A lone tryptophan, followed by three glycines, marks the site studied here on the target, a filamentous hemagglutinin N-terminal domain-containing protein from Campylobacter. The site comprises neighbouring β-strands and their adjoining loops, and the starting design was a minibinder of 63 residues.

The target sequence, possibly a single domain of the protein, was: MGQNHVIQWGGGFNIAQGESVNFTTSGKNYLNIVYHKDASKIDGALNGGNNNIFLVNPMGVLIGQTGTITAGKFVASTTPLNDENVKTF

The starting binder sequence was: EEEEFEFDLDDSEAVRRRVRRLFRRLGLSPIPDKLDAPEDGEFELEFNRRGRRYRFRFRIRKA

Backbone model:
Amino acid sequence: MGQNHVIQWGGGFNIAQGESVNFTTSGKNYLNIVYHKDASKIDGALNGGNNNIFLVNPMGVLIGQTGTITAGKFVASTTPLNDENVKTF
Amino acid sequence: EEEEFEFDLDDSEAVRRRVRRLFRRLGLSPIPDKLDAPEDGEFELEFNRRGRRYRFRFRIRKA
């Protein structure tokens, strides 16, 4: 069982075409919570390796035609999280 | 071309503000405002933008 990390992206979470975001450690669970007015647009590469990647954005997660995602597990969700849900992750 | 950054994270708003400001200055699309974990540890994130690689190492210490 790997460690859990919670990252709050108050300025948004987007990956433009030709760019990438790499989760370079391994065996971990990442909860990415986006607090922003726009949906997350994944037009580049989200490289999770063998990590489990959760991306939560109530405004939506849009994976474009040029976007790629690799991970042990990848889950996109629009369910808003309250403070209690984040603490129990 | 590659740049590396290292942060010791605590509950300090100043550290979080500094990380957020750096991401914005580098033009990175993801902009964080809090990084947390249930236990002590470290992790890395890497961003490739415009042919440059930005590697961030975060060390997390829980009281």

All structures and binding outcomes described here were computed, and none was measured. A script chose the substitutions, making each candidate from the best design so far, termed the parent sequence. Residues belong to the binder unless assigned to the target.

In the starting complex, the binder's second strand paired its backbone with target V6 and Q8, and its third strand with target S20, N22 and T24. The loop from S29 to P32 lay along target W9 to N14.

The predicted interface for I31V+F43L was worse than that of the starting design. In the loop, I31 had formed backbone hydrogen bonds with target G10, G11 and G12, whereas valine only grazed that stretch. On the third strand, leucine kept the contacts of F43 with target H5, I7 and Y30. The loosened loop seems the likelier cause, although I31V was not tested alone.

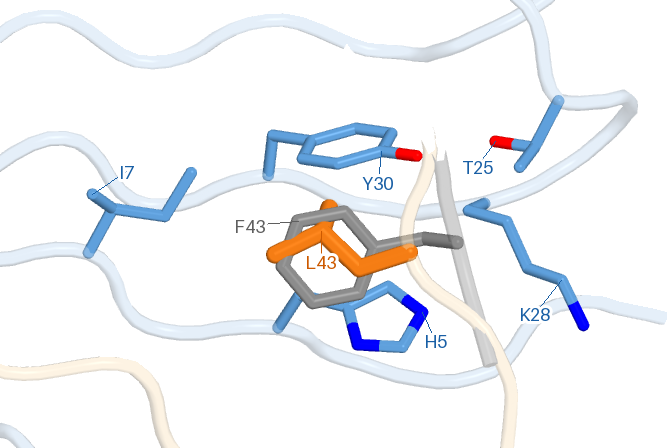
F43L is shown with the old side chain in gray, the new in orange, and target residues including H5, I7 and Y30 in blue. Here and below, any dashes link polar atoms that lie close in one sampled model; the text counts only contacts that most of the models share.

The model estimated that A37Y+F43T left binding about the same. Loop residue A37 had only brushed target N4 and H5, and tyrosine found no stable partner. Threonine replaced the aromatic packing of F43 with a hydrogen bond to target Y30. New packing by P30 and L45 may have offset this exchange and some lost contacts at I31. Neither substitution was kept.

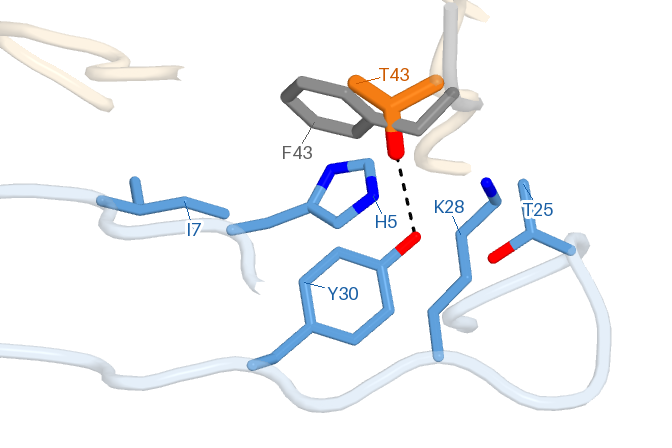
F43T is shown among target H5, I7 and Y30.

F47M weakened predicted binding to the target. On the third strand, phenylalanine had rested against target V21, and methionine kept that contact while also reaching target W9. The contacts therefore do not explain the decline, though a flexible chain may cost more to order than a rigid ring.

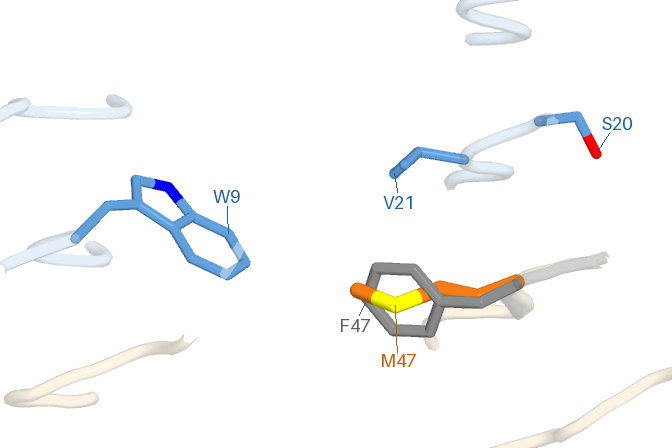
F47M appears beside target W9, S20 and V21.

In the next candidate, E44P+N48V raised predicted binding and became the parent sequence. Both positions lie on the third strand. Proline, which has no amide hydrogen, gave up the hydrogen bonds of E44 to target T24 and settled against target T25. Valine preserved the backbone pairing with target S20 but lost the side-chain bond. Nearby, L45 gained contact with target I7, and E46 a hydrogen bond to target N22. Proline's rigidity and valine's preference for strands may both have helped to hold this segment in shape.

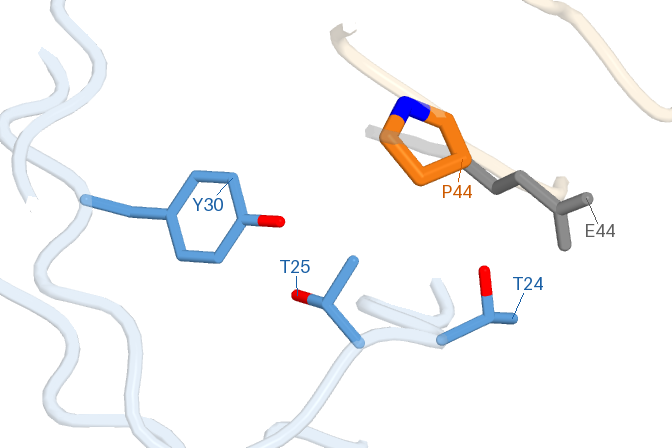
E44P is drawn with target T24, T25 and Y30.

When L35K+E39R was introduced, predicted affinity fell. On the second strand, lysine exchanged the packing of L35 against target I7 for a backbone-mediated hydrogen bond with target Q8, and the flanking K34 and D36 lost their backbone pairing. In the following loop, where E39 had made little contact, arginine bonded to the backbone of target F89. That bond apparently could not make up for the disturbed strand.

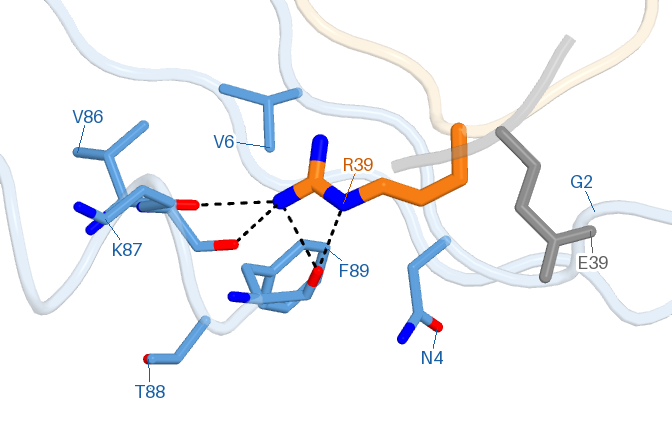
E39R is shown with target residues including G2, N4 and F89.

Under F23V+F43L, the modelled interface became weaker. The binder's F23, in the first helix, had only skimmed target W9, and valine made no lasting contact. L43 retained target H5 and I7 and added target Y30. Both candidates containing F43L had now fared worse, but neither isolated it, and a smaller helix residue might also have loosened the binder's own core.

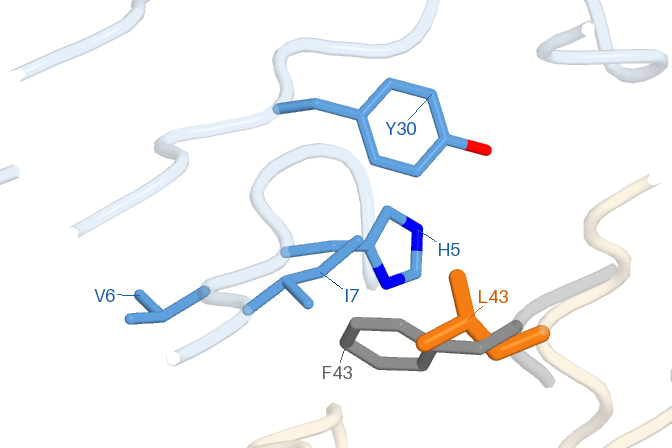
F43L appears alongside target H5, V6, I7 and Y30.

The computed interface for P44S was far worse than that of the parent sequence. Serine made a backbone-mediated hydrogen bond with target T24 but lost the proline's contact with target T25. This single substitution showed that proline mattered in its own right, probably because ring packing and a constrained backbone were worth more here than a hydrogen bond.

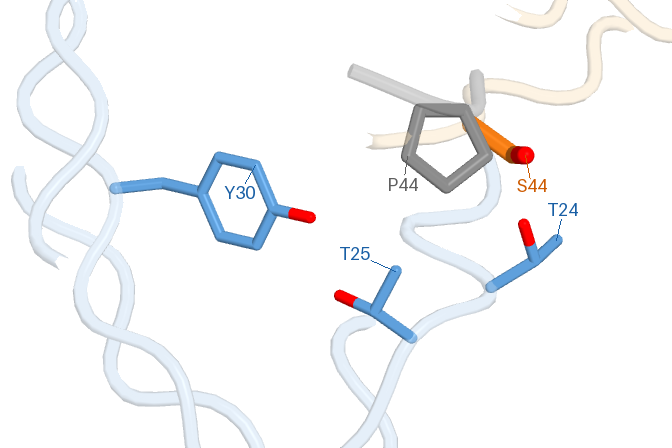
P44S is shown next to target T24, T25 and Y30.

By the model's estimate, D33L did not appreciably change binding, and it was not kept. At the start of the second strand, leucine maintained the backbone pairing with target Q8 and added packing against target W9 and G10. However, S29 lost contact with target N14 and I31 with target G11, so the gains and losses may have cancelled.

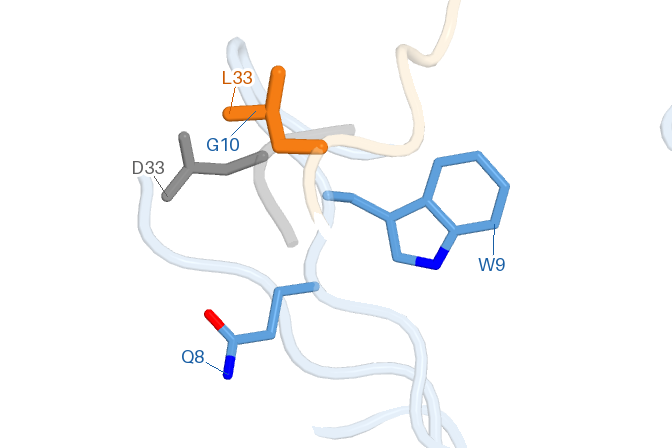
D33L is drawn beside target Q8, W9 and G10.

F43Y left predicted binding essentially unchanged, and the parent sequence stood. Tyrosine stayed against target H5 but no longer met target I7. Contacts were gained at P30, D33 and P44 and lost at S29 and I31, suggesting that the added hydroxyl was accommodated by rearrangement without net benefit.

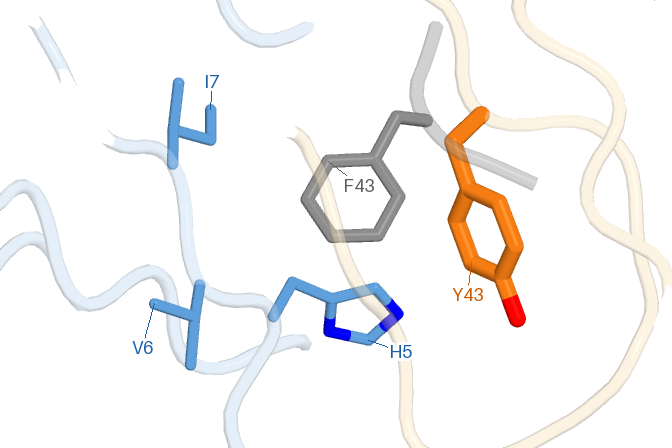
F43Y appears with target H5, V6 and I7.

The pair S29L+P32K lowered predicted binding sharply. In the parent loop, S29 had lain against target N14 and P32 against target W9. The candidate could not be placed reliably on the target, so its contacts are unknown. Proline stacks well on tryptophan and stiffens loops, making its loss a plausible cause, but the bulkier leucine may also have interfered.

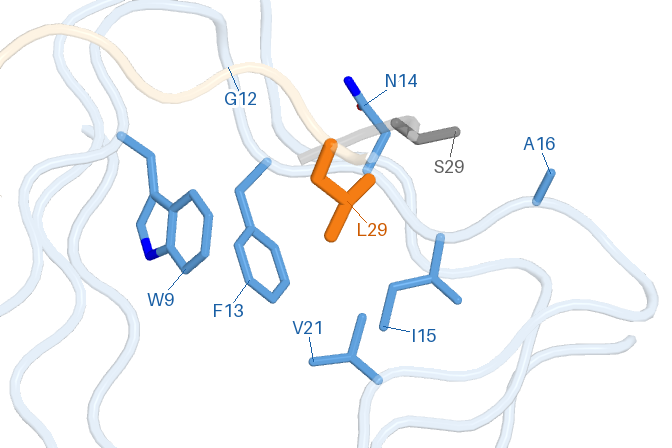
S29L is laid onto the earlier design's pose, near target residues including F13, N14 and A16.

With P44D+L45A in the binder, predicted affinity fell steeply. Aspartate restored backbone pairing with target T24 and still touched target T25. L45, however, had nestled among target I7, W9 and F23, and alanine reached none of them. Vacating this hydrophobic patch was probably costly, although P44S had shown that removing the proline could alone cause a large decline.

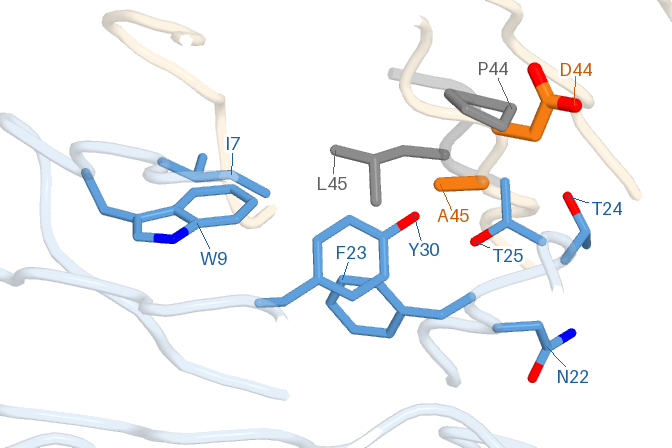
P44D+L45A is shown with target residues including I7, W9, F23, T24 and T25.

Under L35D, the computed interface became much weaker. Leucine had covered target I7, whereas aspartate held no persistent contact, and L45 also lost its hold on that isoleucine. A short, charged side chain is expensive to bury and poorly suited to strands. Together with the earlier lysine candidate, this suggested that position 35 needed a nonpolar residue.

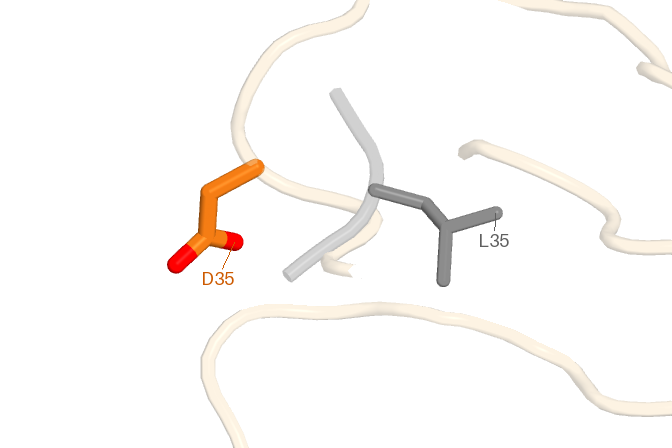
L35D is shown with the old binder laid onto the new pose and no target residues drawn.

The predicted interface for P30E+L45E was far poorer than that of the parent sequence. P30 had rested on the rings of target W9 and F13, and L45 on the adjoining hydrophobic patch. No dependable arrangement of the complex emerged. Both substitutions put a carboxylate where nonpolar packing had been, a likely penalty that cannot be apportioned between them.

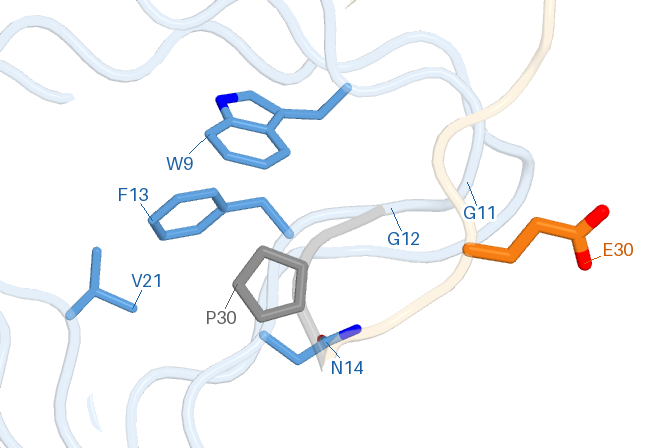
P30E is superimposed on the earlier design's pose, with target residues including W9, F13 and V21.

The model estimated that S29N made little difference to binding, and serine was retained. Asparagine lay against target N14 just as serine had, with no changes elsewhere. This loop position seemed to accept either small polar residue.

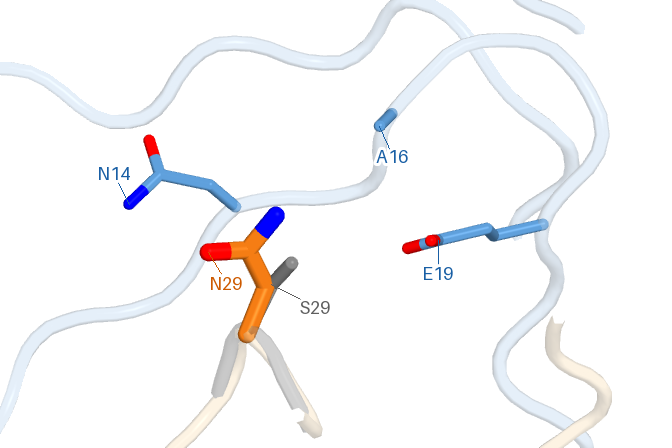
S29N is drawn with target N14, A16 and E19.

L22V+P30A strengthened predicted binding and was carried forward. Position 22, in the first helix, had no sustained target contact before or after. Alanine preserved the packing of P30 against target W9 and F13, while S29 gained backbone pairing with target N14 and D33 a bond to the backbone of target G10. Removing the proline may have let the loop settle more favourably, though an indirect contribution from V22 cannot be excluded.

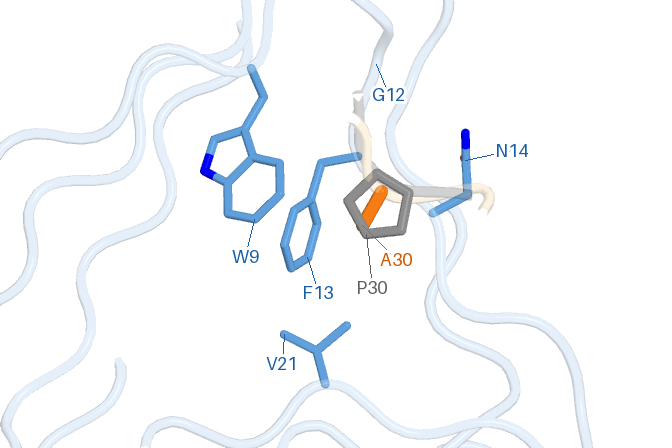
P30A appears among target residues including W9, F13 and N14.

In this new parent sequence, R24S+L35I lowered predicted binding. Helix residue R24 had made only glancing contact with target G11, and serine had no steady partner. Isoleucine met target I7 as leucine had. These contacts leave the decline unexplained, and either the altered branching at position 35 or serine's lower helix propensity could have contributed.

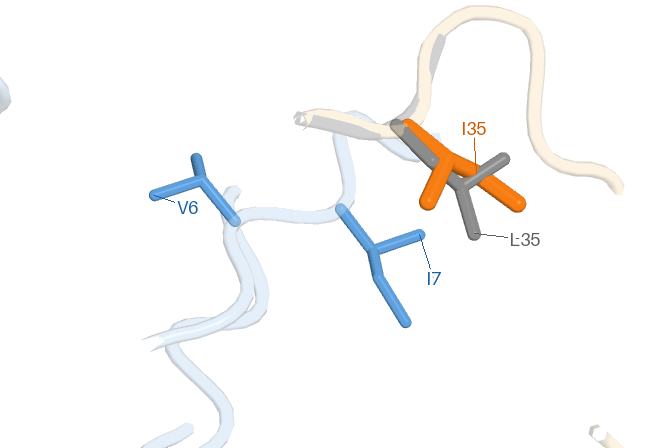
L35I is shown beside target V6 and I7.

When I31H was placed in the loop, predicted affinity held, and the substitution was not adopted. Histidine kept the backbone bonds to target G11 and G12, lost that to target G10, and added a side-chain bond to the backbone of target G11. Since glycines offer mainly backbone, side-chain identity may matter less here than keeping the loop seated, which the earlier valine candidate had not done.

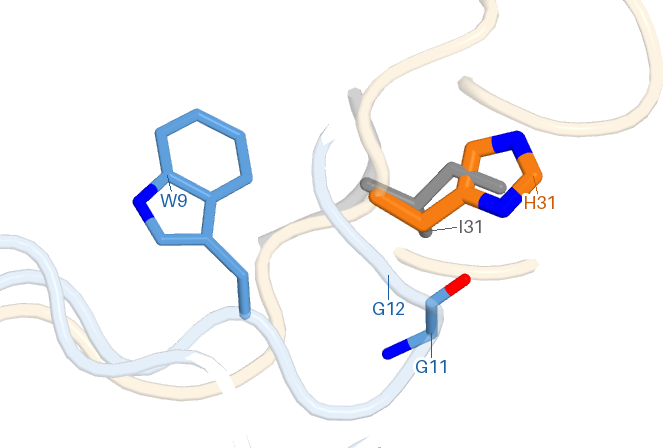
I31H is drawn with target W9, G11 and G12.

Under E46N+R49Y, the modelled interface became weaker. On the third strand, asparagine kept the backbone pairing with target N22 but lost the packing that E46 had made against it. Tyrosine still touched target E19 but could not replace the arginine's salt bridge. Losing that charge pair is a reasonable explanation, although neither substitution was isolated.

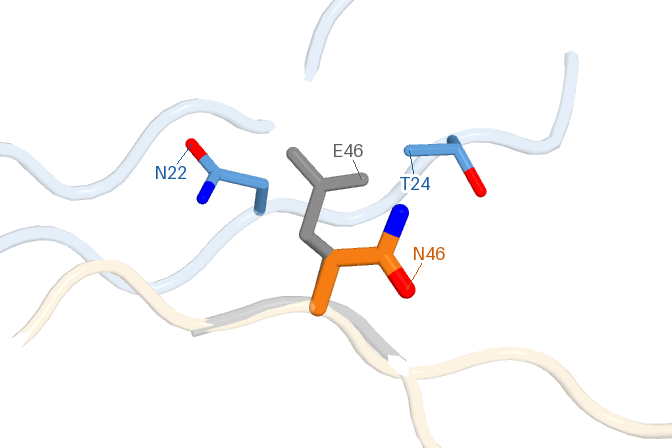
E46N appears next to target N22 and T24.

The predicted interface for D33N was better than that of the parent sequence, and the substitution was kept. Asparagine retained the hydrogen bonds to target Q8 and G10 and added packing against the glutamine. Elsewhere, S29 gained another bond to target N14, and P38 regained target N4. A neutral amide may sit beside the target backbone more comfortably than a carboxylate, while offering hydrogen bonding that leucine's side chain could not.

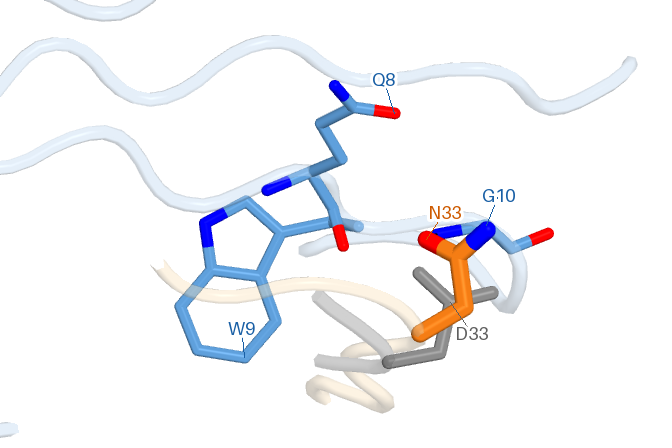
D33N is shown with target Q8, W9 and G10.

The best design overall thus carried L22V+P30A+D33N+E44P+N48V. Its interface was modelled with confidence, and its predicted binding was far better than that of the starting design.

Its sequence was: EEEEFEFDLDDSEAVRRRVRRVFRRLGLSAIPNKLDAPEDGEFPLEFVRRGRRYRFRFRIRKA

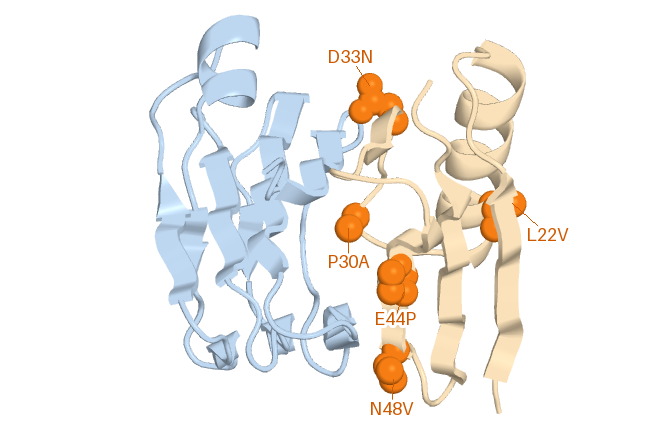
The whole final complex is shown with the target in pale blue, the binder in pale orange, and side chains that differ from the start as orange spheres.

Taken together, the predictions favoured a binder that paired its backbone with the target in three places: residues 29 and 31 with target N14 and G10 to G12, the second strand with target V6 and Q8, and the third with target S20 and N22. Hydrophobic side chains filled the space between, with leucine at 35 against target I7, leucine at 45 against target I7 and F23, and phenylalanine at 47 against target V21. Single substitutions supported proline at 44 and asparagine at 33. Alanine at 30, proline at 32, valine at 22 and 48, glutamate at 46 and arginine at 49 were also favoured, but, like L45, only on the evidence of paired changes.

The predictions tolerated asparagine at 29, histidine at 31 and tyrosine at 43. They argued against charge at the nonpolar contacts, most clearly position 35, and against shrinking L45, replacing P44 or exchanging F47 for methionine. Added contacts did not reliably improve predicted binding, and the favoured designs were those that kept the hydrophobic patch covered and the loop seated along the target's glycines.